Worked Problems in Interface Design: A Minibinder on a Bacterial HPt Domain

The target is a bacterial HPt domain-containing protein; HPt domains pass phosphate groups along signaling relays. The binder is a 68-residue minibinder. Every pose and every binding effect described here is a computed prediction, not a measurement, and could be wrong.

Target sequence: MSDTPLLSVEETLERMSGDRDLLSSLFQLYMDDAPKKLRNLDEYADQGDFYQIERIAHSLKGASATVGATRLCQLAAELEKAAKAGSQEQMALLRSELGLTCDQTLESMREFCAGS
Starting design: SEEKKRRLRLAKEMIKALKSPDKDDAKKFFEKYSDGEDFEFVKKILKPKDEDDPSEIITELFAYVSKV

In its predicted pose, the starting design lays helix 1 and helix 4 against the target. From helix 1, the binder's I15 packs on the target's S25, L26 and L29, K12 pairs with the acidic D19 and K19 hydrogen-bonds to Q28. From helix 4, I58 sits among L26, L29, Y30, A63 and T66, while F62 covers R15, M16 and T66. S55 hydrogen-bonds to D33 and K37, and nearby P54 packs on D33. The loop residue D53 forms a salt bridge with K37 but lies close to D33, which has the same charge.

Each mutant below is made from the current lead, the best-ranked design so far, and is compared with it.

1. Q: Helix 1 takes two mutations, I15T and K19E, and helix 4 takes V65L. What happens to the starting design, which is the first current lead?
A: The mutant ranks far worse by prediction, so the lead stays. I15 packs on the target's S25, L26 and L29, K19 hydrogen-bonds to Q28, and V65 only grazes L22. The model cannot place the mutant reliably, so its new contacts are unknown. One likely factor is that T15 offers less greasy surface than I15, but the three mutations are not separated.

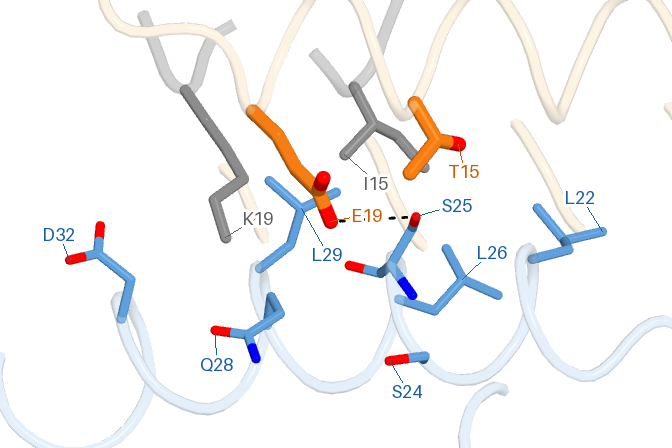
I15T and K19E in close-up, with the old side chains gray, the new ones orange and target residues including S25, L26, L29 and Q28 blue. Throughout, dashed lines are the polar contacts of just the one model drawn; the discussion ignores those that don't recur across predictions.

2. Q: F62 sits on helix 4. What does the single mutation F62R do?
A: It is computed to be strongly unfavorable, and the lead is unchanged. F62 packs on the target's R15, M16 and T66, whereas the model finds no dependable pose for R62. Swapping an aromatic ring for a positive charge near the target's own R15 probably costs packing and adds repulsion. As the only change, F62R carries the whole loss.

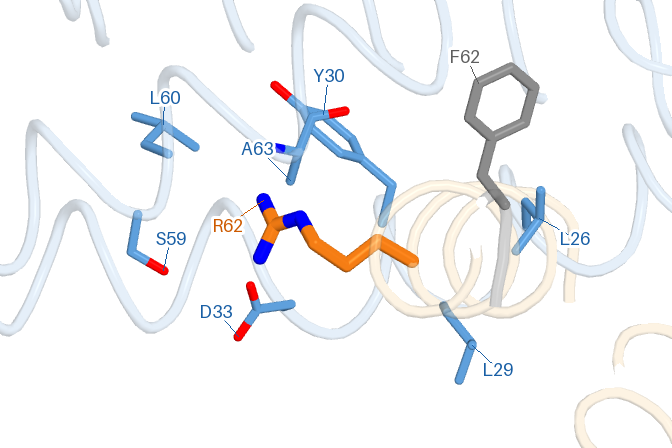
F62R laid onto the earlier design's pose, with target residues including L26, L29, Y30 and A63.

3. Q: Near the start of helix 1, L8N exchanges a greasy side chain for a polar one. Does the interface tolerate it?
A: This mutant ranks better, and N8 enters the current lead. L8 makes only slight contact with the target's D19 and L22. The side chain of N8 is modeled hydrogen-bonding to the backbone of M16 while packing on L22. Elsewhere, S55 gains a hydrogen bond to S59, and L61 now packs on L26. The likely reason is that a polar group suits this spot better than a loosely held leucine.

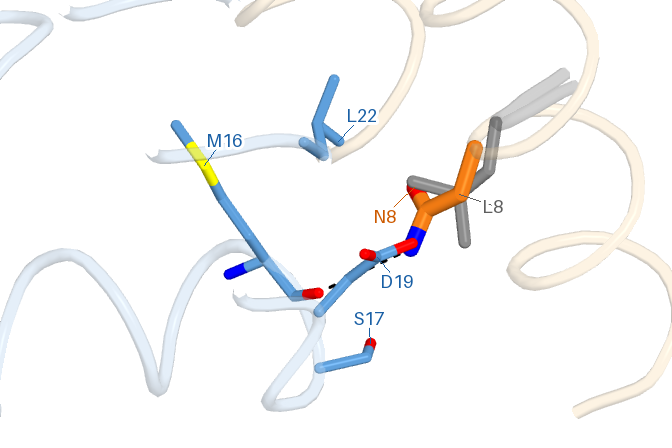
L8N in close-up, with the target's M16, S17, D19 and L22.

4. Q: S66N enlarges a polar side chain toward the end of helix 4. Is the larger amide useful?
A: It is predicted to be helpful, so N66 joins N8 in the current lead. The contacts do not say why: S66 grazes the target's R15, and N66 does no more than that in this model. L61 even loses its packing on L26. The gain belongs to this single mutation, but its cause stays open.

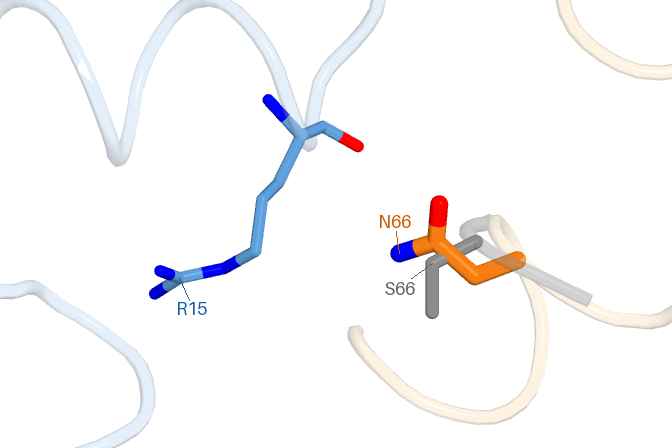
S66N in close-up beside the target's R15.

5. Q: Three mutations arrive together: K12S on helix 1, and I58L and T59Y on helix 4. How does the mutant rank?
A: Far worse, according to the prediction, and none of the three is kept. In the lead, K12 forms a salt bridge with the target's D19 and also packs on D21 and L22. I58 packs on L29, Y30 and T66, and T59 lightly touches G62, A63 and T66. The mutant has no trustworthy pose. Losing the positive charge beside D19 may contribute, though the blame cannot be divided.

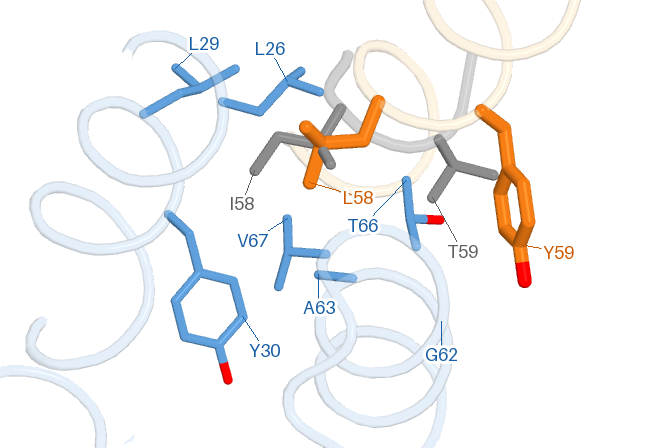
I58L and T59Y in close-up, with target residues including L29, Y30, G62, A63 and T66.

6. Q: I15L on helix 1 keeps the side chain greasy but changes its shape, while S55R on helix 4 brings length and charge. What is the combined effect?
A: The pair is predicted to be very harmful, and the lead stands. I15 packs on the target's S25, L26 and L29; S55 hydrogen-bonds to D33 and K37 and packs on S59. Neither replacement can be placed with confidence. The much larger R55 may not fit where serine did, but I15L could share the fault.

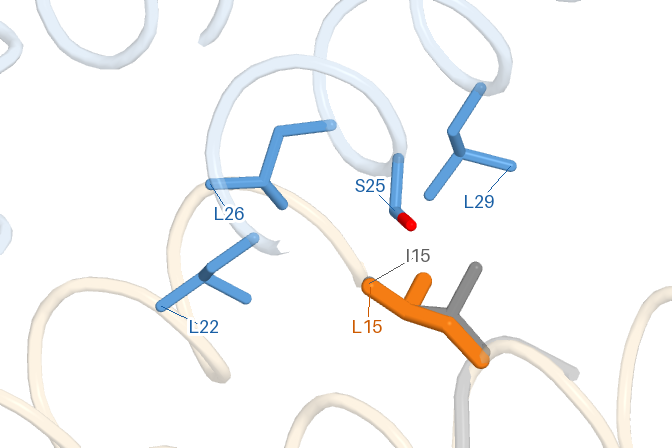
I15L in close-up, with the target's L22, S25, L26 and L29.

7. Q: Helix 4 now takes S55T, which adds one methyl group, and L61D, which swaps a greasy side chain for an acid. Can it absorb both?
A: The mutant is computed to be highly unfavorable, so both are dropped. S55 has its hydrogen bonds to the target's D33 and K37 and its packing on S59, while L61 lightly touches L26 and L29. No reliable pose shows what replaces them. An acid facing two leucines is a plausible cause, but S55T is not cleared.

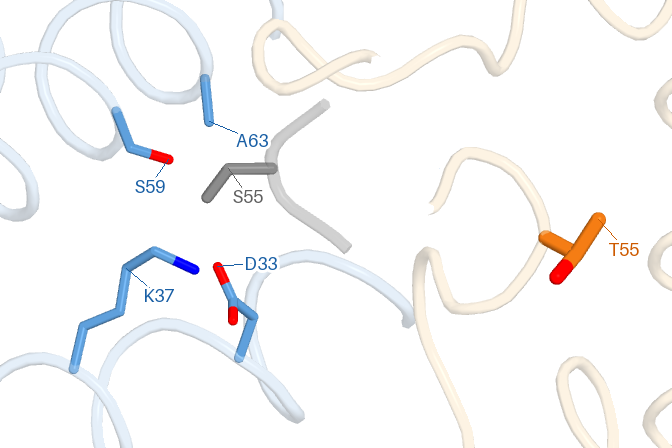
S55T laid onto the earlier design's pose, with the target's D33, K37, S59 and A63.

8. Q: R9Q falls on helix 1, and P54I and T59V fall on helix 4. What do these three do together?
A: Together they rank better by prediction, and all three enter the current lead. P54 packs on the target's D33; I54 keeps that contact and adds L29. T59 only skims G62, A63 and T66, whereas V59 packs on G62. Position 9 has no steady contact before or after. L61 also packs on L26 again, and the side chain of N66 now hydrogen-bonds to the backbone of R15. Added greasy surface on helix 4 probably helps, though no mutation earns the credit alone.

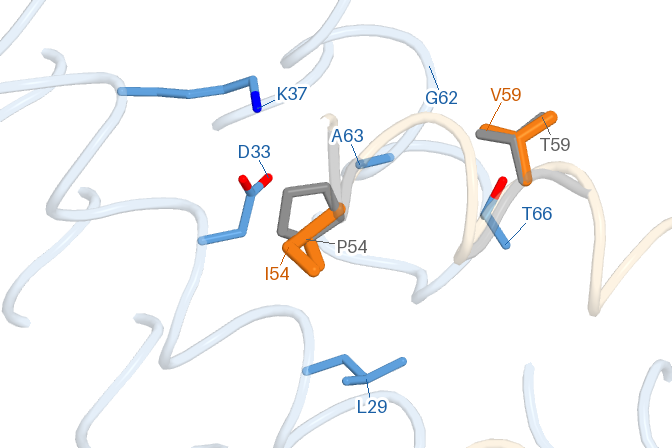
P54I and T59V in close-up, with target residues including L29, D33, G62 and A63.

9. Q: K12L removes a charge from helix 1, K19R keeps one, and V65A trims helix 4. Where does that leave the design?
A: Far behind the current lead, by prediction, so the lead is retained. K12 has a salt bridge with the target's D19 and packs on D21 and L22; L12 keeps only the packing on D21. R19 holds the salt bridge to D32 and the packing on Q28 and L29, and adds a hydrogen bond to Q28. A65 loses V65's packing on L22, L61 loses L26, and K4 gains S17. The lost charge pairing at position 12 is a reasonable suspect, alongside the trimmed V65.

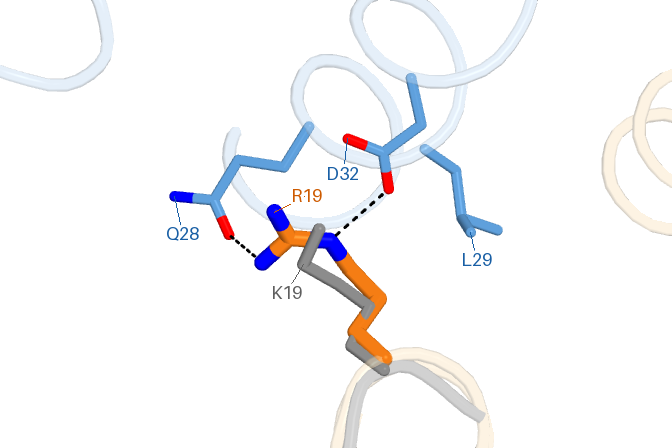
K19R in close-up, with the target's Q28, L29 and D32.

10. Q: P48L lies on helix 3, and S55A on helix 4 takes away a hydroxyl that hydrogen-bonds to the target. Is the pair a loss?
A: No, it is predicted to be helpful, and L48 and A55 join the current lead. Position 48 has no steady target contact in either form. S55 hydrogen-bonds to the target's D33 and K37 and packs on S59, while A55 merely brushes D33, K37, S59 and A63. The contacts alone would suggest a loss. Perhaps burying a polar hydroxyl costs more than its hydrogen bonds return, but P48L may also contribute.

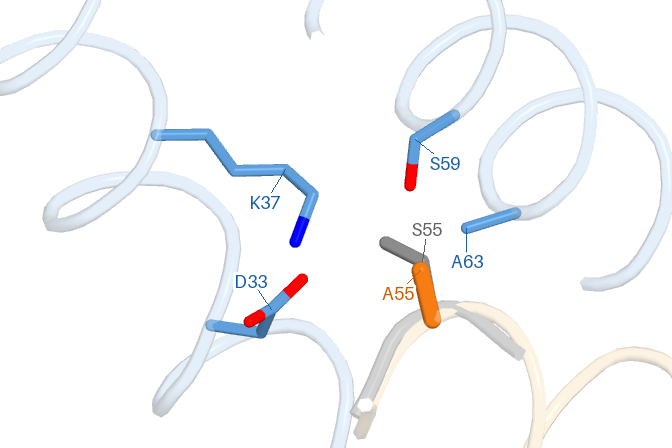
S55A in close-up, with the target's D33, K37, S59 and A63.

11. Q: Three larger side chains come in at once: A11I and I15Y on helix 1, and A55Y on helix 4. Is there room for them?
A: Apparently not, since the mutant ranks far worse in the computation and the lead holds. A11 just touches the target's L22, I15 packs on S25, L26 and L29, and A55 lies lightly against D33, K37, S59 and A63. The model has no firm placement for the new side chains. Crowding is the natural inference, without showing which one causes it.

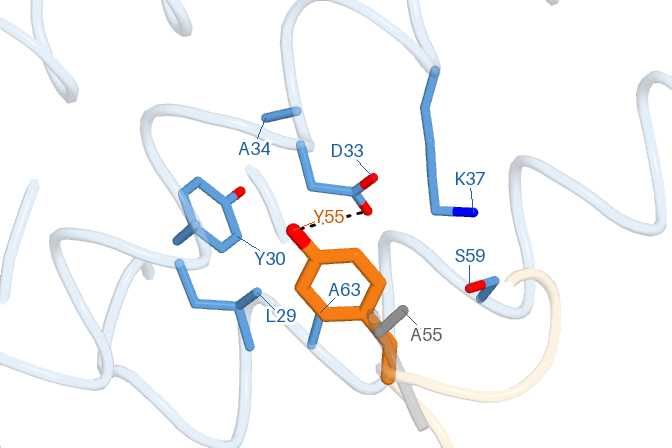
A55Y in close-up, with target residues including D33, K37, S59 and A63.

12. Q: D52G is a loop mutation, while V59S and N66Q lie on helix 4. How do they fare as a set?
A: They are predicted to be harmful, though less drastically than many earlier sets, and the lead is kept. D52's slight contact with the target's K36 disappears. V59 touches G62, A63 and T66, but S59 reaches only T66. Q66 keeps the side-chain hydrogen bond to the backbone of R15 and even packs on R15, so its contacts do not account for the drop. Less greasy surface at position 59 may.

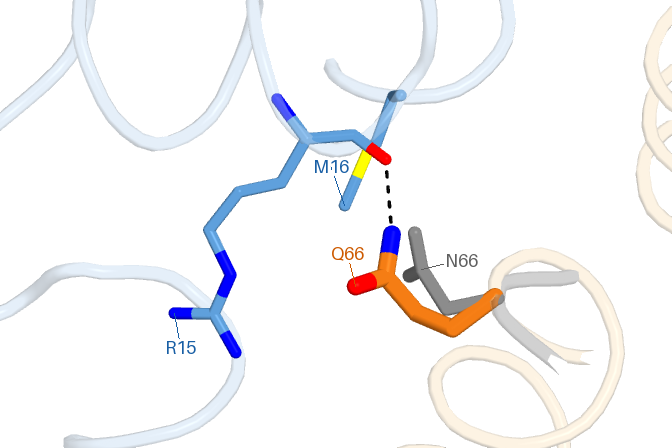
N66Q in close-up, with the target's R15 and M16.

13. Q: E2A removes a negative charge at the beginning of helix 1. Does the target notice?
A: The mutation is predicted to be harmless, ranking about level with the current lead, which is not replaced. Neither E2 nor A2 has a steady contact with the target, so a small effect is unsurprising.

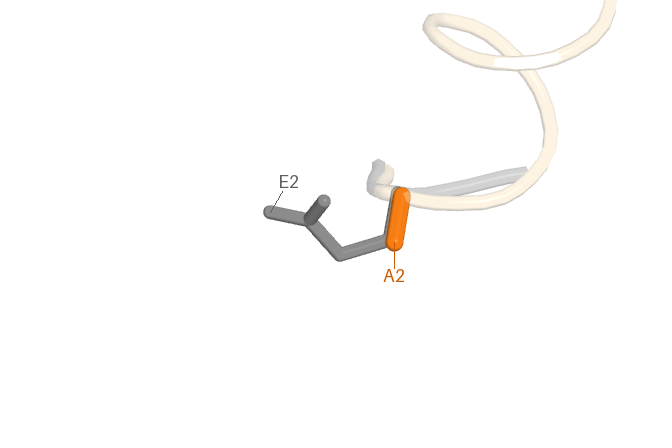
E2A in close-up, with no target residue near enough to be drawn.

14. Q: V42I adds a methylene group on helix 3. Does the extra bulk matter?
A: Hardly at all: the mutant is computed to be neutral, and V42 stays. This position has no steady contact with the target in either form, which fits the result.

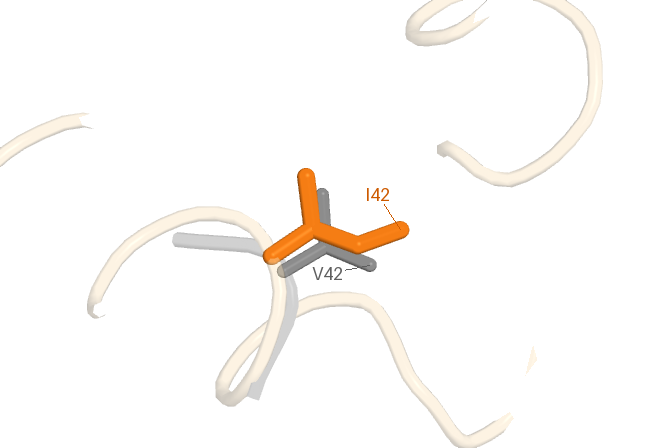
V42I in close-up, with no target residue near enough to be drawn.

15. Q: A11I, already seen in a larger set, is now tested by itself on helix 1. What is its own effect?
A: Alone, it ranks worse by prediction, so A11 is kept. A11 barely meets the target's L22, while I11 packs on it. That added contact should help, so the contacts do not explain the loss. The larger side chain may strain its surroundings, but this is only a guess.

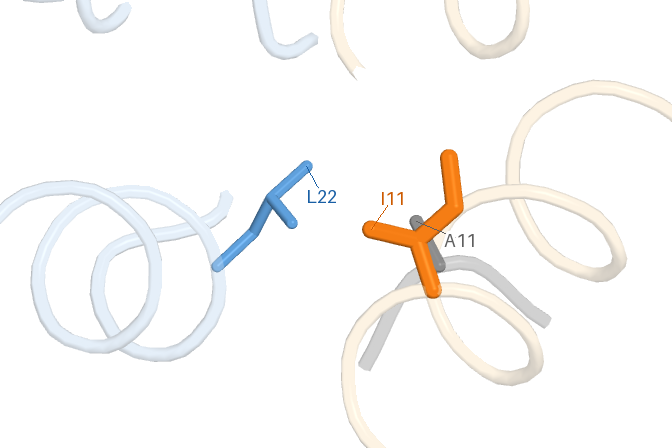
A11I in close-up beside the target's L22.

16. Q: V68P changes the last residue of the binder, in a loop. Is proline a problem here?
A: It is predicted to be harmless, with a rank close to the lead's, and V68 remains. Neither residue keeps a steady target contact, so the interface has little reason to respond.

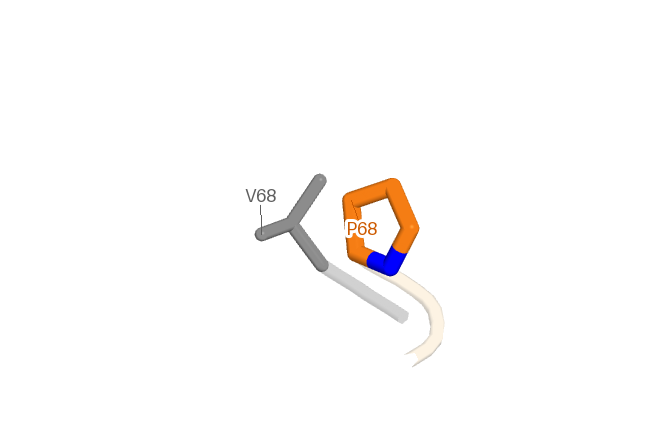
V68P in close-up, with no target residue near enough to be drawn.

17. Q: K12R trades one positive side chain on helix 1 for another. Is arginine an improvement?
A: The two rank about the same in the prediction, and K12 stays in the lead. Both form a salt bridge with the target's D19 and pack on D19, D21 and L22; N8 also gains packing on D19. Preserving the positive charge beside this acidic patch probably explains the tie.

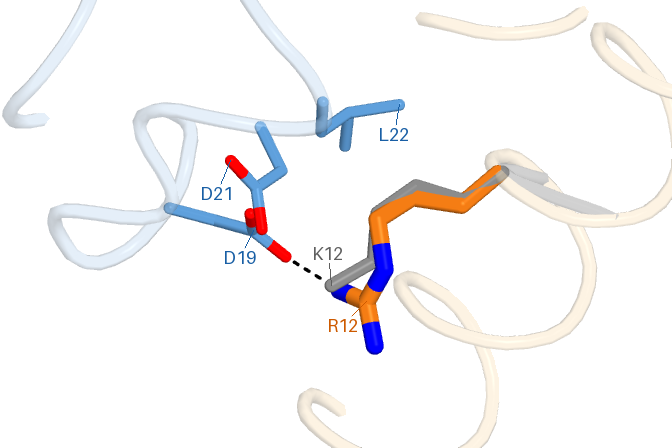
K12R in close-up, with the target's D19, D21 and L22.

18. Q: E37D shortens an acid in a loop, and L61V trims a greasy side chain on helix 4. Does the pair shift the ranking?
A: Not noticeably; the mutant is computed to be neutral, and the lead is unchanged. Position 37 has no steady target contact before or after. L61 packs on the target's L26, and so does V61, which suggests that a somewhat smaller greasy side chain can serve here.

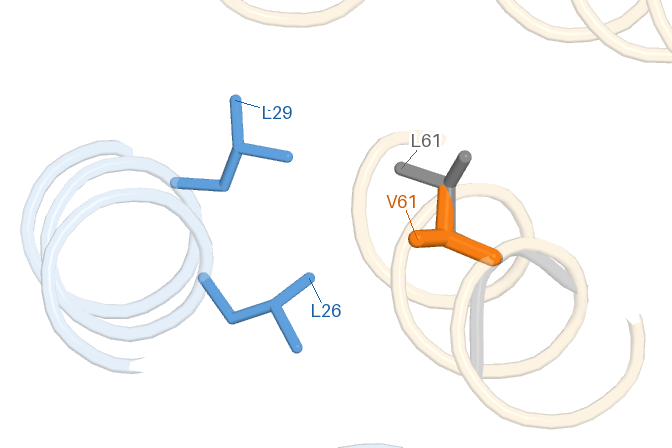
L61V in close-up, with the target's L26 and L29.

19. Q: A17V enlarges a small side chain on helix 1. What follows?
A: No clear change follows: the mutation is predicted to be harmless, and A17 is retained. Position 17 has no steady contact with the target in either form. K19 does lose its packing on L29, but the ranking hardly registers it.

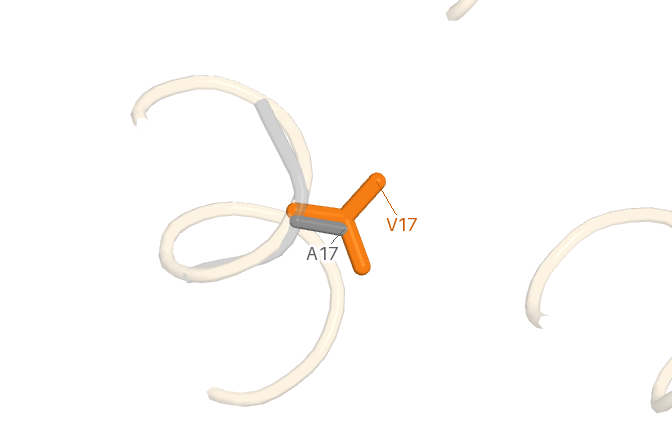
A17V in close-up, with no target residue near enough to be drawn.

The overall best is therefore the lead from problem 10, which carries L8N, R9Q, P48L, P54I, S55A, T59V and S66N. It is predicted to rank far better than the starting design.

Final design: SEEKKRRNQLAKEMIKALKSPDKDDAKKFFEKYSDGEDFEFVKKILKLKDEDDIAEIIVELFAYVNKV

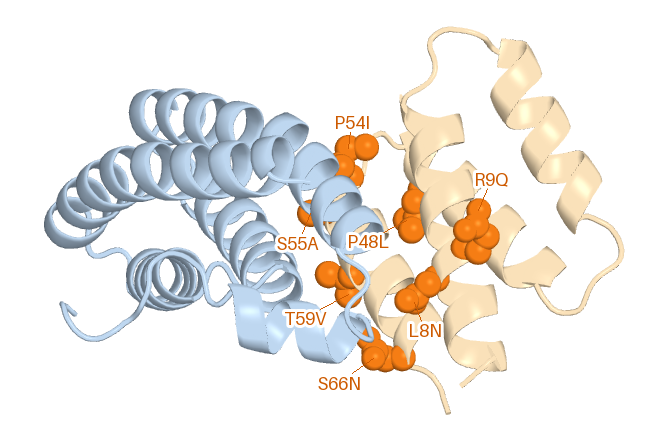
The whole final complex, with the target pale blue, the binder pale orange and the side chains that differ from the start shown as orange spheres.

What does this target want from a binder? The predictions favor a greasy center flanked by polar and charged contacts. I15 and I58 fill that center against L26, L29 and their neighbors, and every mutant that replaces either one ranks far worse, though always alongside other mutations. F62 has the clearest case, because F62R fails alone. L61 can apparently shrink to valine, while an acid there appears only in a failed pair. V65 packs on L22, and neither A65 nor L65 appears in a successful mutant.

Around that center, position 12 favors a positive charge facing D19: arginine matches lysine, while serine and leucine occur only in poor sets. K19 pairs with D32, and arginine can keep that contact. Asparagine is favored at positions 8 and 66, each on the strength of a single mutation.

Side-chain size needs care on both helices. Position 55 seems to prefer alanine, since threonine, arginine and tyrosine all appear in far worse mutants. Position 59 leans toward valine over serine or tyrosine, and position 54 toward isoleucine, again with companions present. A11 is better left small. Avoid bulk at these tight spots, and avoid charge where F62 sits. Changes at positions 2, 17, 42 and 68, away from steady target contact, are predicted to matter little.